# Changing an antibody against a Eubacteriales lipoprotein

The target is a Eubacteriales protein annotated with the prokaryotic membrane lipoprotein lipid attachment site profile.

Target sequence: MSCPNCKCNKSKISNDEYEELKEYFKDEIQDYKIVDYIKDNGNHSSYVEVELEDYIVEIEDIDTDNLNLDKVIDALIRNSVK

Starting antibody Fv, numbered sequentially along each chain: VH: EVQLVQSGPELKKPGASVKVSCKASGYTKTGSFLNWVRQAPGQGLEWMGWIFTGVGVTTYADDFKGRFVFSLDTSVSTAYLQISSLKAEDTAVYYCERDGSEDNWGQGTLVTVSS VL: DIQVTQSPSSLSASVGDRVTITCITSTDIRRSMNWYQQKPGKVPKLLISGKLTLQPGVPSRFSGSGSGTDFTLTISSLQPEDVATYYCLQFRLSDRTFGQGTKVEIK

Modelled complex:
């Protein structure tokens, strides 16, 4: 039996795998915050700074409107597994 | 303190396969990202990808998609790197490393591919 | 697909000299840069993690600077035990890329 997601050139994980990663990141995340900055071209932008147990990760491609823990976790998972 | 202990050196011919093991010892963790890193003789470090040891989800660097397969046997807390269709250019030391800031590297496994 | 260019590839300096190693990335990685030391015959050791955080037990003569695309590791006063190859590692999101390394020797 082949992995359906592997054959489609799409990096998808099963619901069970997603839930294990979600629990991992719930334990690892100490805090998160939105950081606003000005790009070299003068435009405003933002990213999310996530404090994990041992280091800090910065997420740029995340919608910061109504940011919550579930959105942060989802972004960490998407960026850890392609 | 967790130690990563890797399998011993391997001498292989081109076209063969090899399976390098990386066993975690010291204490049990639920899961973590385990990196695989290659260093050819006299060369720099190359990140090969990682595997999440909880459930075996993998990410491979572009140059390592294909002949390189990461896997797990969670019953013995061991991760594996399998390399198929070995080439001379695969001669290198292969490291496993637990992602994070704790200096958690395996001792390295030398794989030599010689015709 | 982030490229990392590390320079110089090697250098030779006297004890007490200030040593500077540079990594330049092809895209803005903010502060997602680690620095590693690998002494001959040893496994790599993390010196400085992202946000220029000096790891426990690493001498204060080591420091990191930079953000965005230009990053520098500085050894303020080179010591004999600092003979090693140094690597930067960008870790923006799911990609990891090592610099090619800088071999540091004592004259």
């Amino acid at each position: 039996m082949s992995c359906p997601n592997c054959k489609c050139n799409k990096s998808k994980i099963s619901n069970d795998e997603y839930e294990e990663l979600k629990e991992y990141f719930k334990d690892e995340i100490q805090d998160y915050k939105i950081v606003d900055y000005i790009k070299d071209n003068g435009n405003h932008s933002s990213y999310v700074e996530v404090e994990l147990e041992d280091y800090i990760v910065e997420i740029e491609d995340i919608d910061t409107d109504n940011l919550n823990l579930d959105k942060v976790i989802d972004a960490l998972i998407r960026n850890s597994v392609k | 303190e967790v130690q990563l202990v890797q399998s011993g050196p391997e001498l292989k011919k081109p076209g063969a396969s090899v399976k390098v093991s990386c066993k975690a010892s010291g204490y049990t963790k639920t899961g973590s990202f385990l990196n695989w890193v290659r260093q050819a003789p006299g060369q720099g470090l190359e990140w090969m990808g990682w595997i999440f040891t909880g459930v075996g989800v993998t990410t491979y660097a572009d140059d390592f998609k294909g002949r390189f397969v990461f896997s797990l046997d969670t019953s013995v807390s061991t991760a594996y790197l399998q390399i198929s269709s070995l080439k001379a250019e695969d001669t290198a030391v292969y490291y496993c490393e637990r992602d994070g800031s704790e200096d958690n590297w395996g001792q390295g496994t030398l794989v030599t591919v010689s015709s | 697909d982030i490229q990392v260019t590390q320079s110089p590839s090697s250098l030779s300096a006297s004890v007490g000299d200030r040593v500077t190693i540079t990594c330049i990335t092809s895209t803005d990685i903010r502060r997602s840069m680690n620095w590693y030391q690998q002494k001959p015959g040893k496994v790599p050791k993390l010196l400085i993690s992202g946000k220029l955080t000096l790891q426990p037990g690493v001498p204060s003569r080591f420091s990191g600077s930079g953000s965005g695309t230009d990053f520098t590791l500085t050894i303020s006063s080179l010591q004999p035990e600092d003979v090693a190859t140094y690597y930067c590692l960008q870790f923006r999101l799911s990609d990891r890329t090592f610099g090619q390394g800088t071999k540091v020797e004592i004259k």

Every structure and effect on binding described here comes from computation, not from experiment.

## 1. Heavy G31Y and W50H

Heavy G31 grazes target Y24, while heavy W50 rests on target S80 and hydrogen-bonds to its backbone. What happens when the first grows and the second shrinks?

Result: Predicted affinity falls, and the starting design stays. No reliable pose emerges, so crowding at 31 and lost packing at 50 are only possibilities.

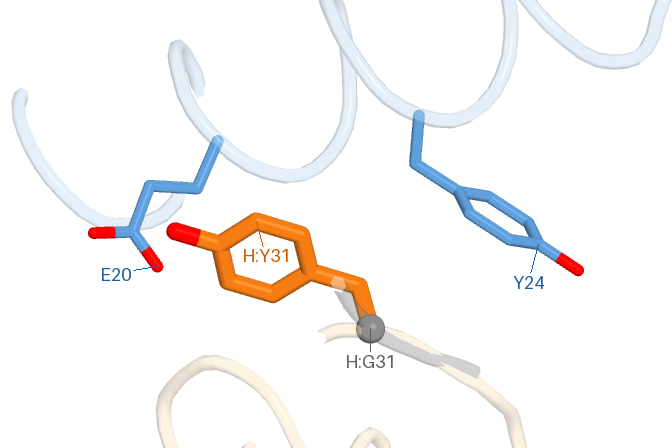
Heavy G31Y near target E20 and Y24, with the old side chain gray, the new one orange and target residues blue. Throughout, dashed lines are the polar contacts of just the one model drawn; a bond that most other predictions lack is treated as absent in the text.

## 2. Light I29K and L93N

Light I29 brushes target E58, and light L93 packs against target N79. Do polar side chains suit these positions?

Result: The variant ranks higher and becomes the working design. K29 forms a salt bridge with target E60 and touches Y37, while N93 contacts target V57, L76 and N79 and hydrogen-bonds to the L76 backbone. Lysine plausibly suits the acidic surface, but neighboring salt bridges also rearrange, and either change could be responsible.

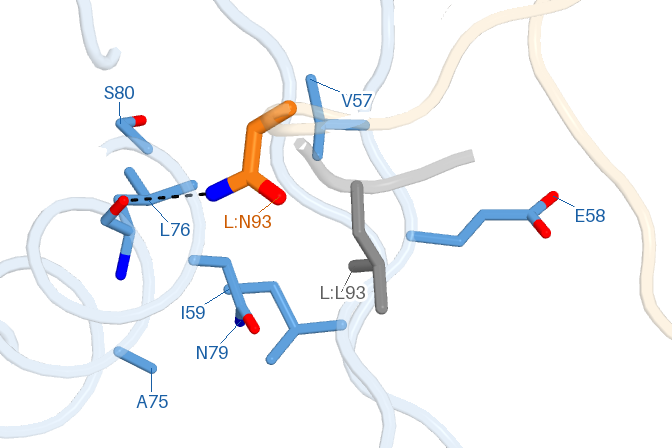
Light L93N among target V57, L76 and N79.

## 3. Heavy F52K and G100Y, light D28M

Heavy F52 lies against target E20, L21 and Y24, heavy G100 skims target D54 and Y55, and light D28 sits near the like-charged target D40. How does replacing them together fare?

Result: Predicted affinity falls sharply, with no dependable pose. Losing the F52 ring may outweigh any relief from charge repulsion, though the changes cannot be separated.

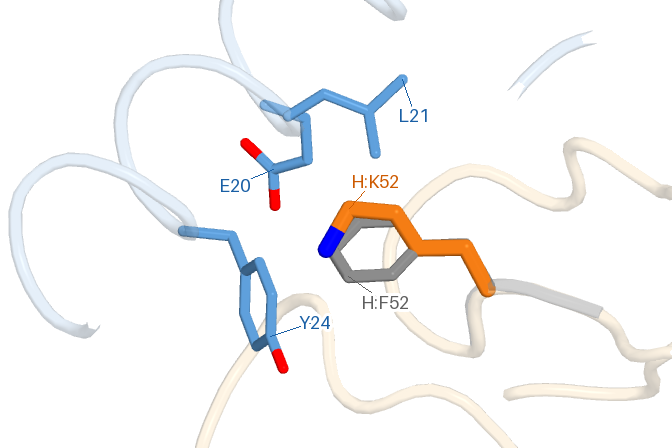
Heavy F52K, overlaid on the earlier pose, beside target E20, L21 and Y24.

## 4. Light S49R

Light S49, a framework residue, only just reaches target D54. What does a long, positive side chain do here?

Result: This variant ranks far lower and has no trustworthy pose. The charges look complementary, so the likelier problem is too little room for arginine.

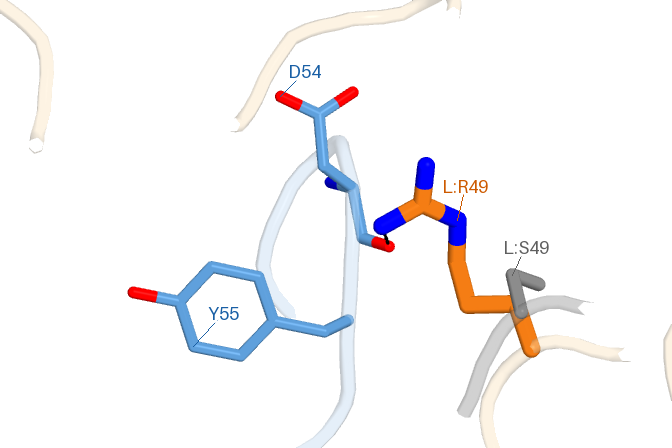
Light S49R near target D54 and Y55.

## 5. Heavy V55N and light R30K

Heavy V55 packs against E17 and E20 on a target helix, and the backbone of light R30 hydrogen-bonds to target E58. Can asparagine and lysine stand in?

Result: Predicted affinity falls a long way, and the pose is uncertain. Valine's nonpolar packing or arginine's reach may be needed.

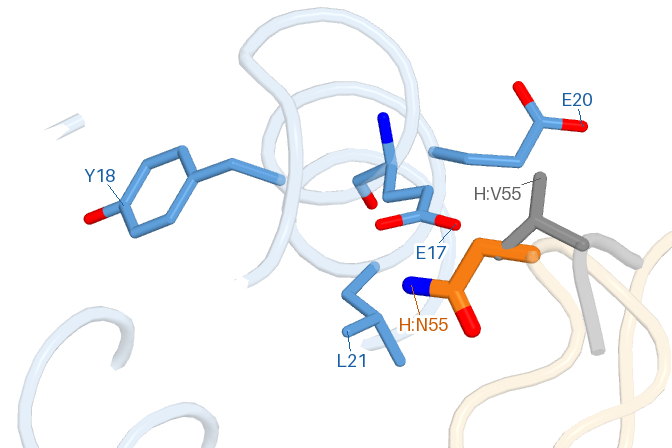
Heavy V55N, placed on the earlier pose, near target E17 and E20.

## 6. Light F91M

Light F91, in CDR-L3, packs against target Y55. How does a flexible chain compare with the ring?

Result: Predicted affinity rises sharply, and M91 joins the working design. It still meets Y55, light R96 now packs there too, and light N93 gains a hydrogen bond to target N79. Methionine probably lets the loop settle more closely around the tyrosine.

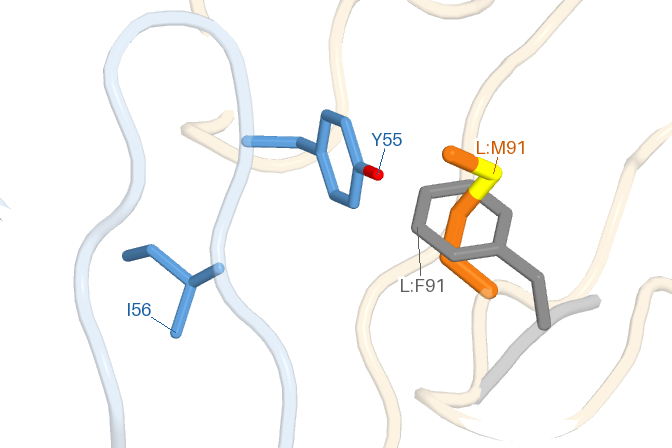
Light F91M beside target Y55 and I56.

## 7. Heavy S101R and light R96W

Heavy S101 touches and hydrogen-bonds to target D54, and light R96 does the same with target Y55. What comes of enlarging both?

Result: The pair ranks lower. R101 makes a salt bridge with target E53, but W96 hardly reaches Y55, and light K29 loses its bridge to target E60. The new charge pair apparently fails to repay the losses.

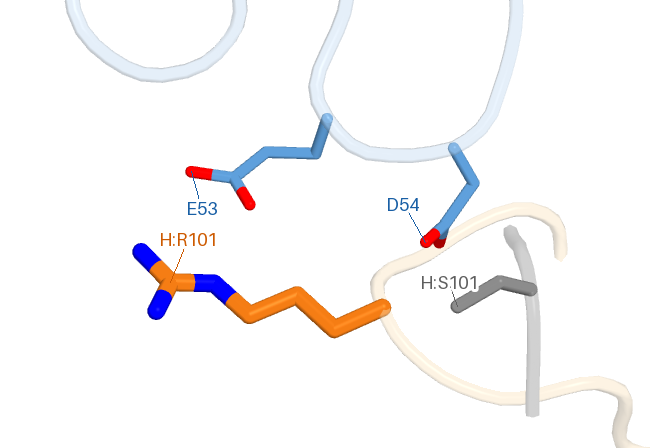
Heavy S101R near target E53 and D54, with the old binder overlaid on the new pose.

## 8. Light R31K and S49N

Light R31 grazes target E58, and light S49 now has no steady target contact. Do modest changes at these margins matter?

Result: Predicted affinity rises, and both enter the working design. K31 and N49 only brush target E58 and D54, respectively. However, light G50 gains a backbone-to-backbone hydrogen bond with D54 as heavy S101 lets go of that residue, suggesting an indirect benefit through loop position.

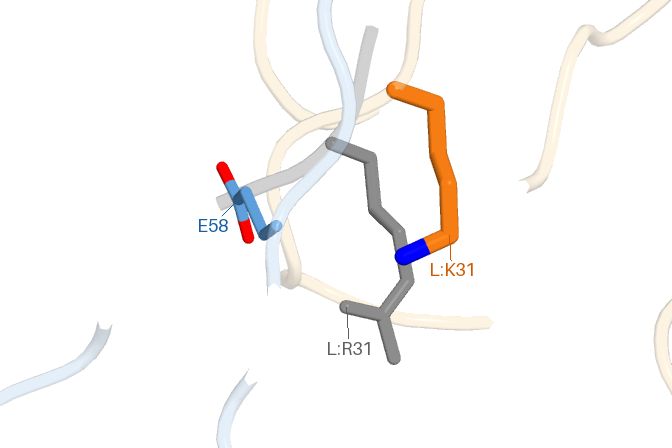
Light R31K near target E58.

## 9. Light N49S and N93L

Light N49 skims target D54, while light N93 contacts target V57, L76 and N79, hydrogen-bonding to N79 and the L76 backbone. What if both revert?

Result: The variant ranks much lower. L93 packs against target F25, L76, N79 and S80 without asparagine's hydrogen bonds. S49 still skims D54, but the bonds from light G50 to D54 and heavy W50 to the S80 backbone disappear. This variant alone cannot assign the blame.

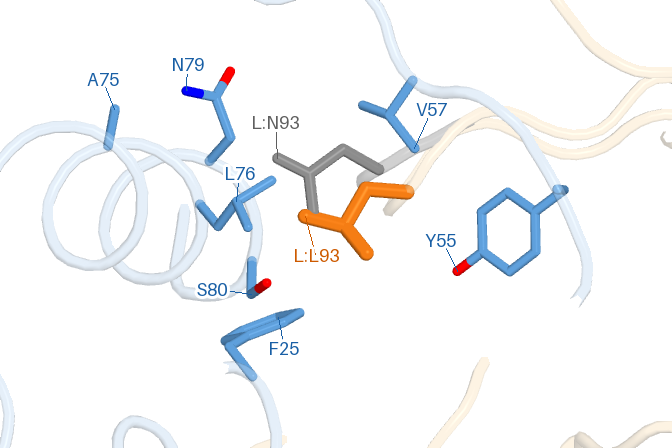
Light N93L among target F25, L76, N79 and S80.

## 10. Heavy G100S and S101F, light G50S

Heavy G100 brushes target D54, heavy S101 has no stable contact, and light G50 pairs with the D54 backbone. Does added bulk help?

Result: Predicted affinity falls steeply. F101 packs against target E53 and D54, and S100 still brushes D54, but S50 loses the backbone bond and only grazes target D54, Y55 and I56. Glycine may be what permits that close approach.

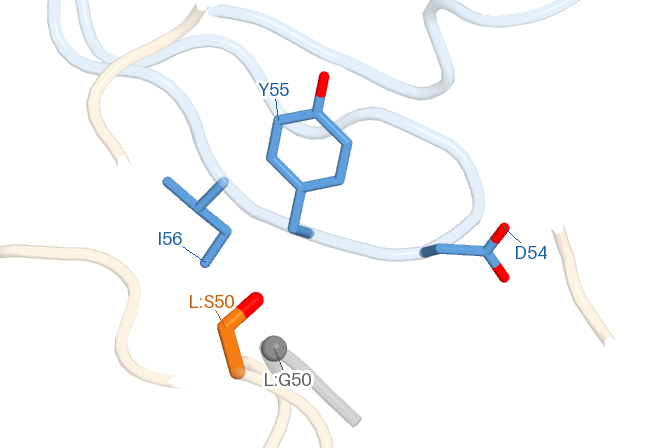
Light G50S beside target D54, Y55 and I56.

## 11. Heavy S32H, light K31R and N93L

Heavy S32 and light K31 lightly touch target Y24 and E58, respectively, and light N93 bonds to target L76 and N79. How does leucine fare in this company, with light N49 retained?

Result: The variant ranks higher and becomes the working design. H32 barely meets Y24 and R31 has no steady contact, but L93 packs against target F25, V57, L76 and N79. New hydrogen bonds link light R92 to target N79 and the E58 backbone, and heavy T59 to the target K82 backbone. No change earns sole credit, but leucine is evidently acceptable, which casts suspicion on N49S in variant 9.

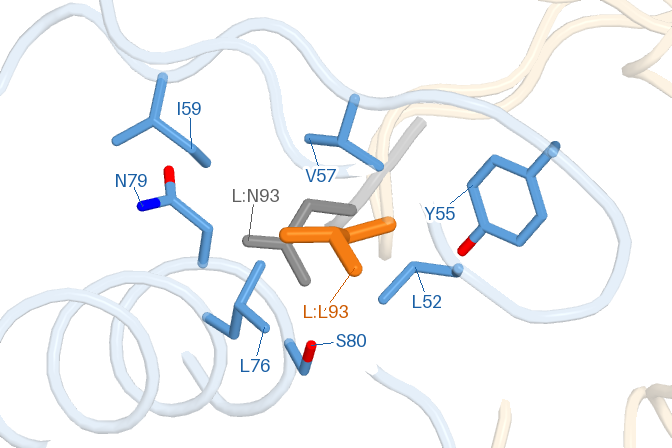
Light N93L among target V57, L76 and N79.

## 12. Heavy G31P, light R30K and L93F

Heavy G31 grazes target Y24, light R30 forms a salt bridge with target E49 and contacts E58, and light L93 sits among target F25, V57, L76 and N79. What do proline, lysine and a ring bring?

Result: Predicted affinity falls. P31 makes only glancing contacts, K30 bridges to E58 instead of E49, and F93 trades F25 for target I59. Lysine's shorter reach or the ring's bulk could explain the decline.

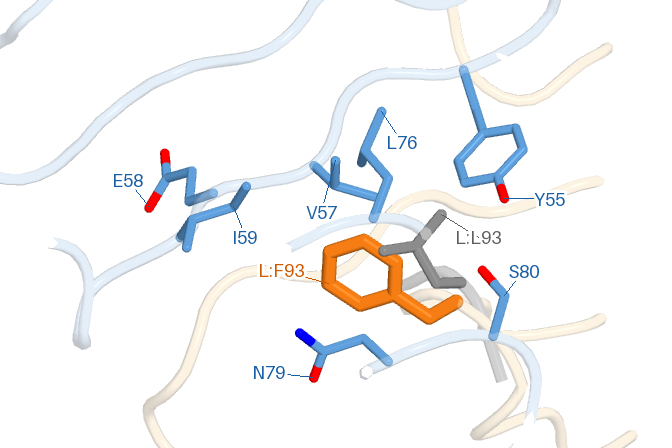
Light L93F among target V57, I59, L76 and N79.

## 13. Heavy F52L and G100S

Heavy F52 covers target E20, L21 and Y24, and heavy G100 skims target D54. Is a smaller hydrophobic residue enough at 52, alongside serine at 100?

Result: The variant ranks far lower, without a credible pose. The helix may need a broad aromatic face, although G100S also appears in variant 10 and could contribute.

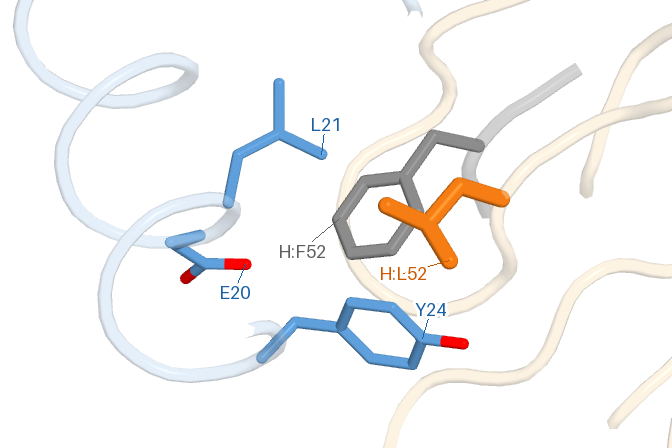
Heavy F52L beside target E20, L21 and Y24.

## 14. Heavy F52K, light S32F and R92N

Heavy F52 packs on the same helix. Light S32 touches target Y55 and bonds to the I56 backbone, while light R92 bonds to target N79 and the E58 backbone. Can these contacts be remade?

Result: Predicted affinity falls heavily, and no convincing pose is found. Each change removes a side chain engaged with the target, so any could be at fault.

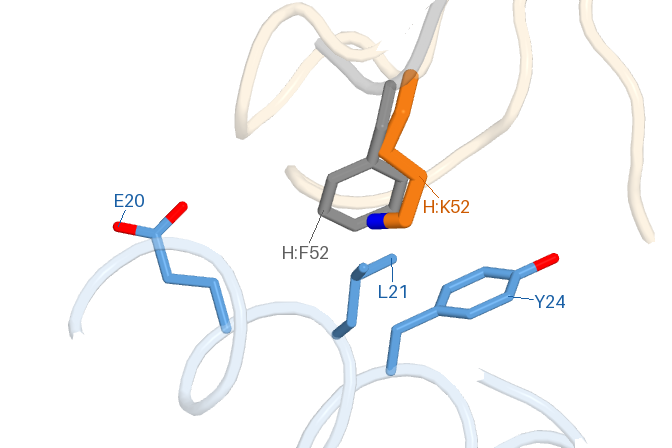
Heavy F52K near target E20, L21 and Y24.

## 15. Heavy G100R and light M91F

Heavy G100 barely reaches target D54, and light M91 packs against target Y55. What does a new charge do when the ring returns?

Result: This combination ranks lower. R100 forms a salt bridge with target E28 and F91 still meets Y55, but heavy F33 and W50 lose hold of target S80. Variant 6 makes the return to phenylalanine a likely contributor.

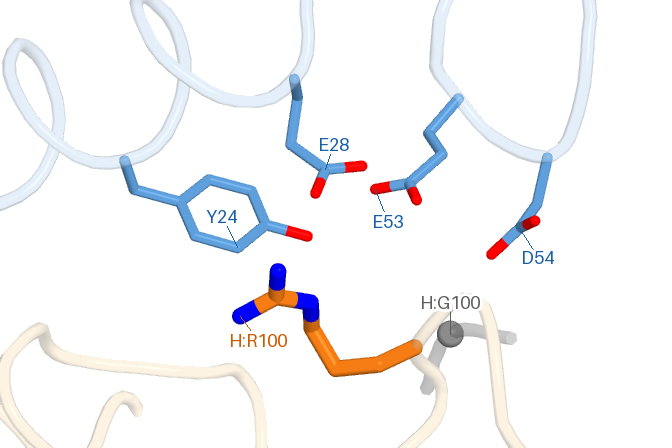
Heavy G100R among target Y24, E28, E53 and D54.

## 16. Light R96W

Light R96 hydrogen-bonds to target Y55. How does tryptophan fare on its own?

Result: Predicted affinity falls. W96 scarcely touches Y55, and heavy-chain contacts with target S80 and K82 are lost. Arginine's bond probably helps seat both chains, and its loss may also explain variant 7.

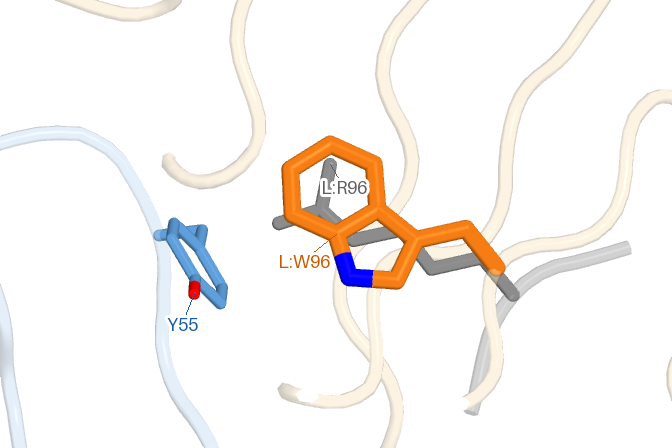
Light R96W beside target Y55.

## 17. Heavy T59Q and D99L

Heavy T59 hydrogen-bonds to the backbone of target S80 and K82, while heavy D99 has no lasting contact. What do glutamine and leucine offer?

Result: The variant ranks lower. Q59 keeps those bonds and L99 brushes target Y55, but heavy F33 packing and the heavy W50 bond at target S80 vanish, as does light R30's backbone bond to target E58. The new side chains' own contacts do not explain the decline.

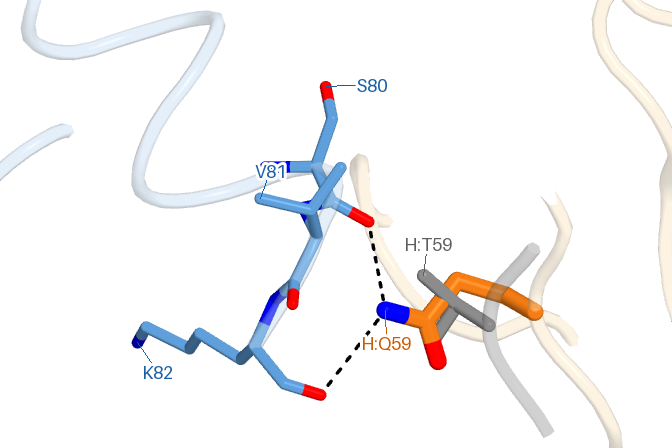
Heavy T59Q near target S80, V81 and K82.

## What the predictions favor

The best design is variant 11, which carries heavy S32H and light I29K, S49N and F91M. It ranks far above the start and has a confidently modelled interface.

Its sequence: VH: EVQLVQSGPELKKPGASVKVSCKASGYTKTGHFLNWVRQAPGQGLEWMGWIFTGVGVTTYADDFKGRFVFSLDTSVSTAYLQISSLKAEDTAVYYCERDGSEDNWGQGTLVTVSS VL: DIQVTQSPSSLSASVGDRVTITCITSTDKRRSMNWYQQKPGKVPKLLINGKLTLQPGVPSRFSGSGSGTDFTLTISSLQPEDVATYYCLQMRLSDRTFGQGTKVEIK

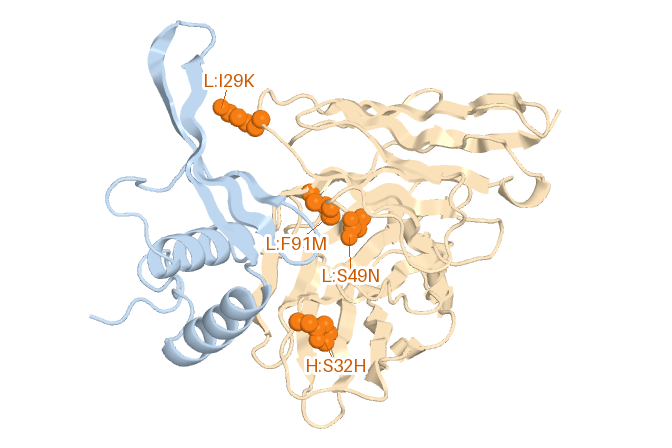
The whole final complex, with the target pale blue, the binder pale orange and side chains that differ from the start as orange spheres.

On the target helix spanning E17 to F25, the predictions favor aromatic heavy F33 and F52, flanked by nonpolar heavy V55 and V57. Every variant replacing F52 ranks far lower, though none changes it alone. Near the target's C-terminus, heavy W50 and T59 and light R92 and S94 supply hydrogen bonds to N79, S80 and K82. Light 93 accepts leucine or asparagine, depending on context.

Around target Y55, the clearest preferences are flexible methionine at light 91 and hydrogen-bonding arginine at light 96. Small light S32 and G50 bond to the nearby target backbone, with asparagine favored at light 49. Target E60, E49 and E51 pair with positive light K29, R30 and K51, respectively.

The predictions disfavor arginine at light 49, phenylalanine at light 91 and tryptophan at light 96, and no variant replacing heavy G100 ranks higher. Although the target is acidic, an added salt bridge does not guarantee higher predicted affinity when established contacts are lost with it.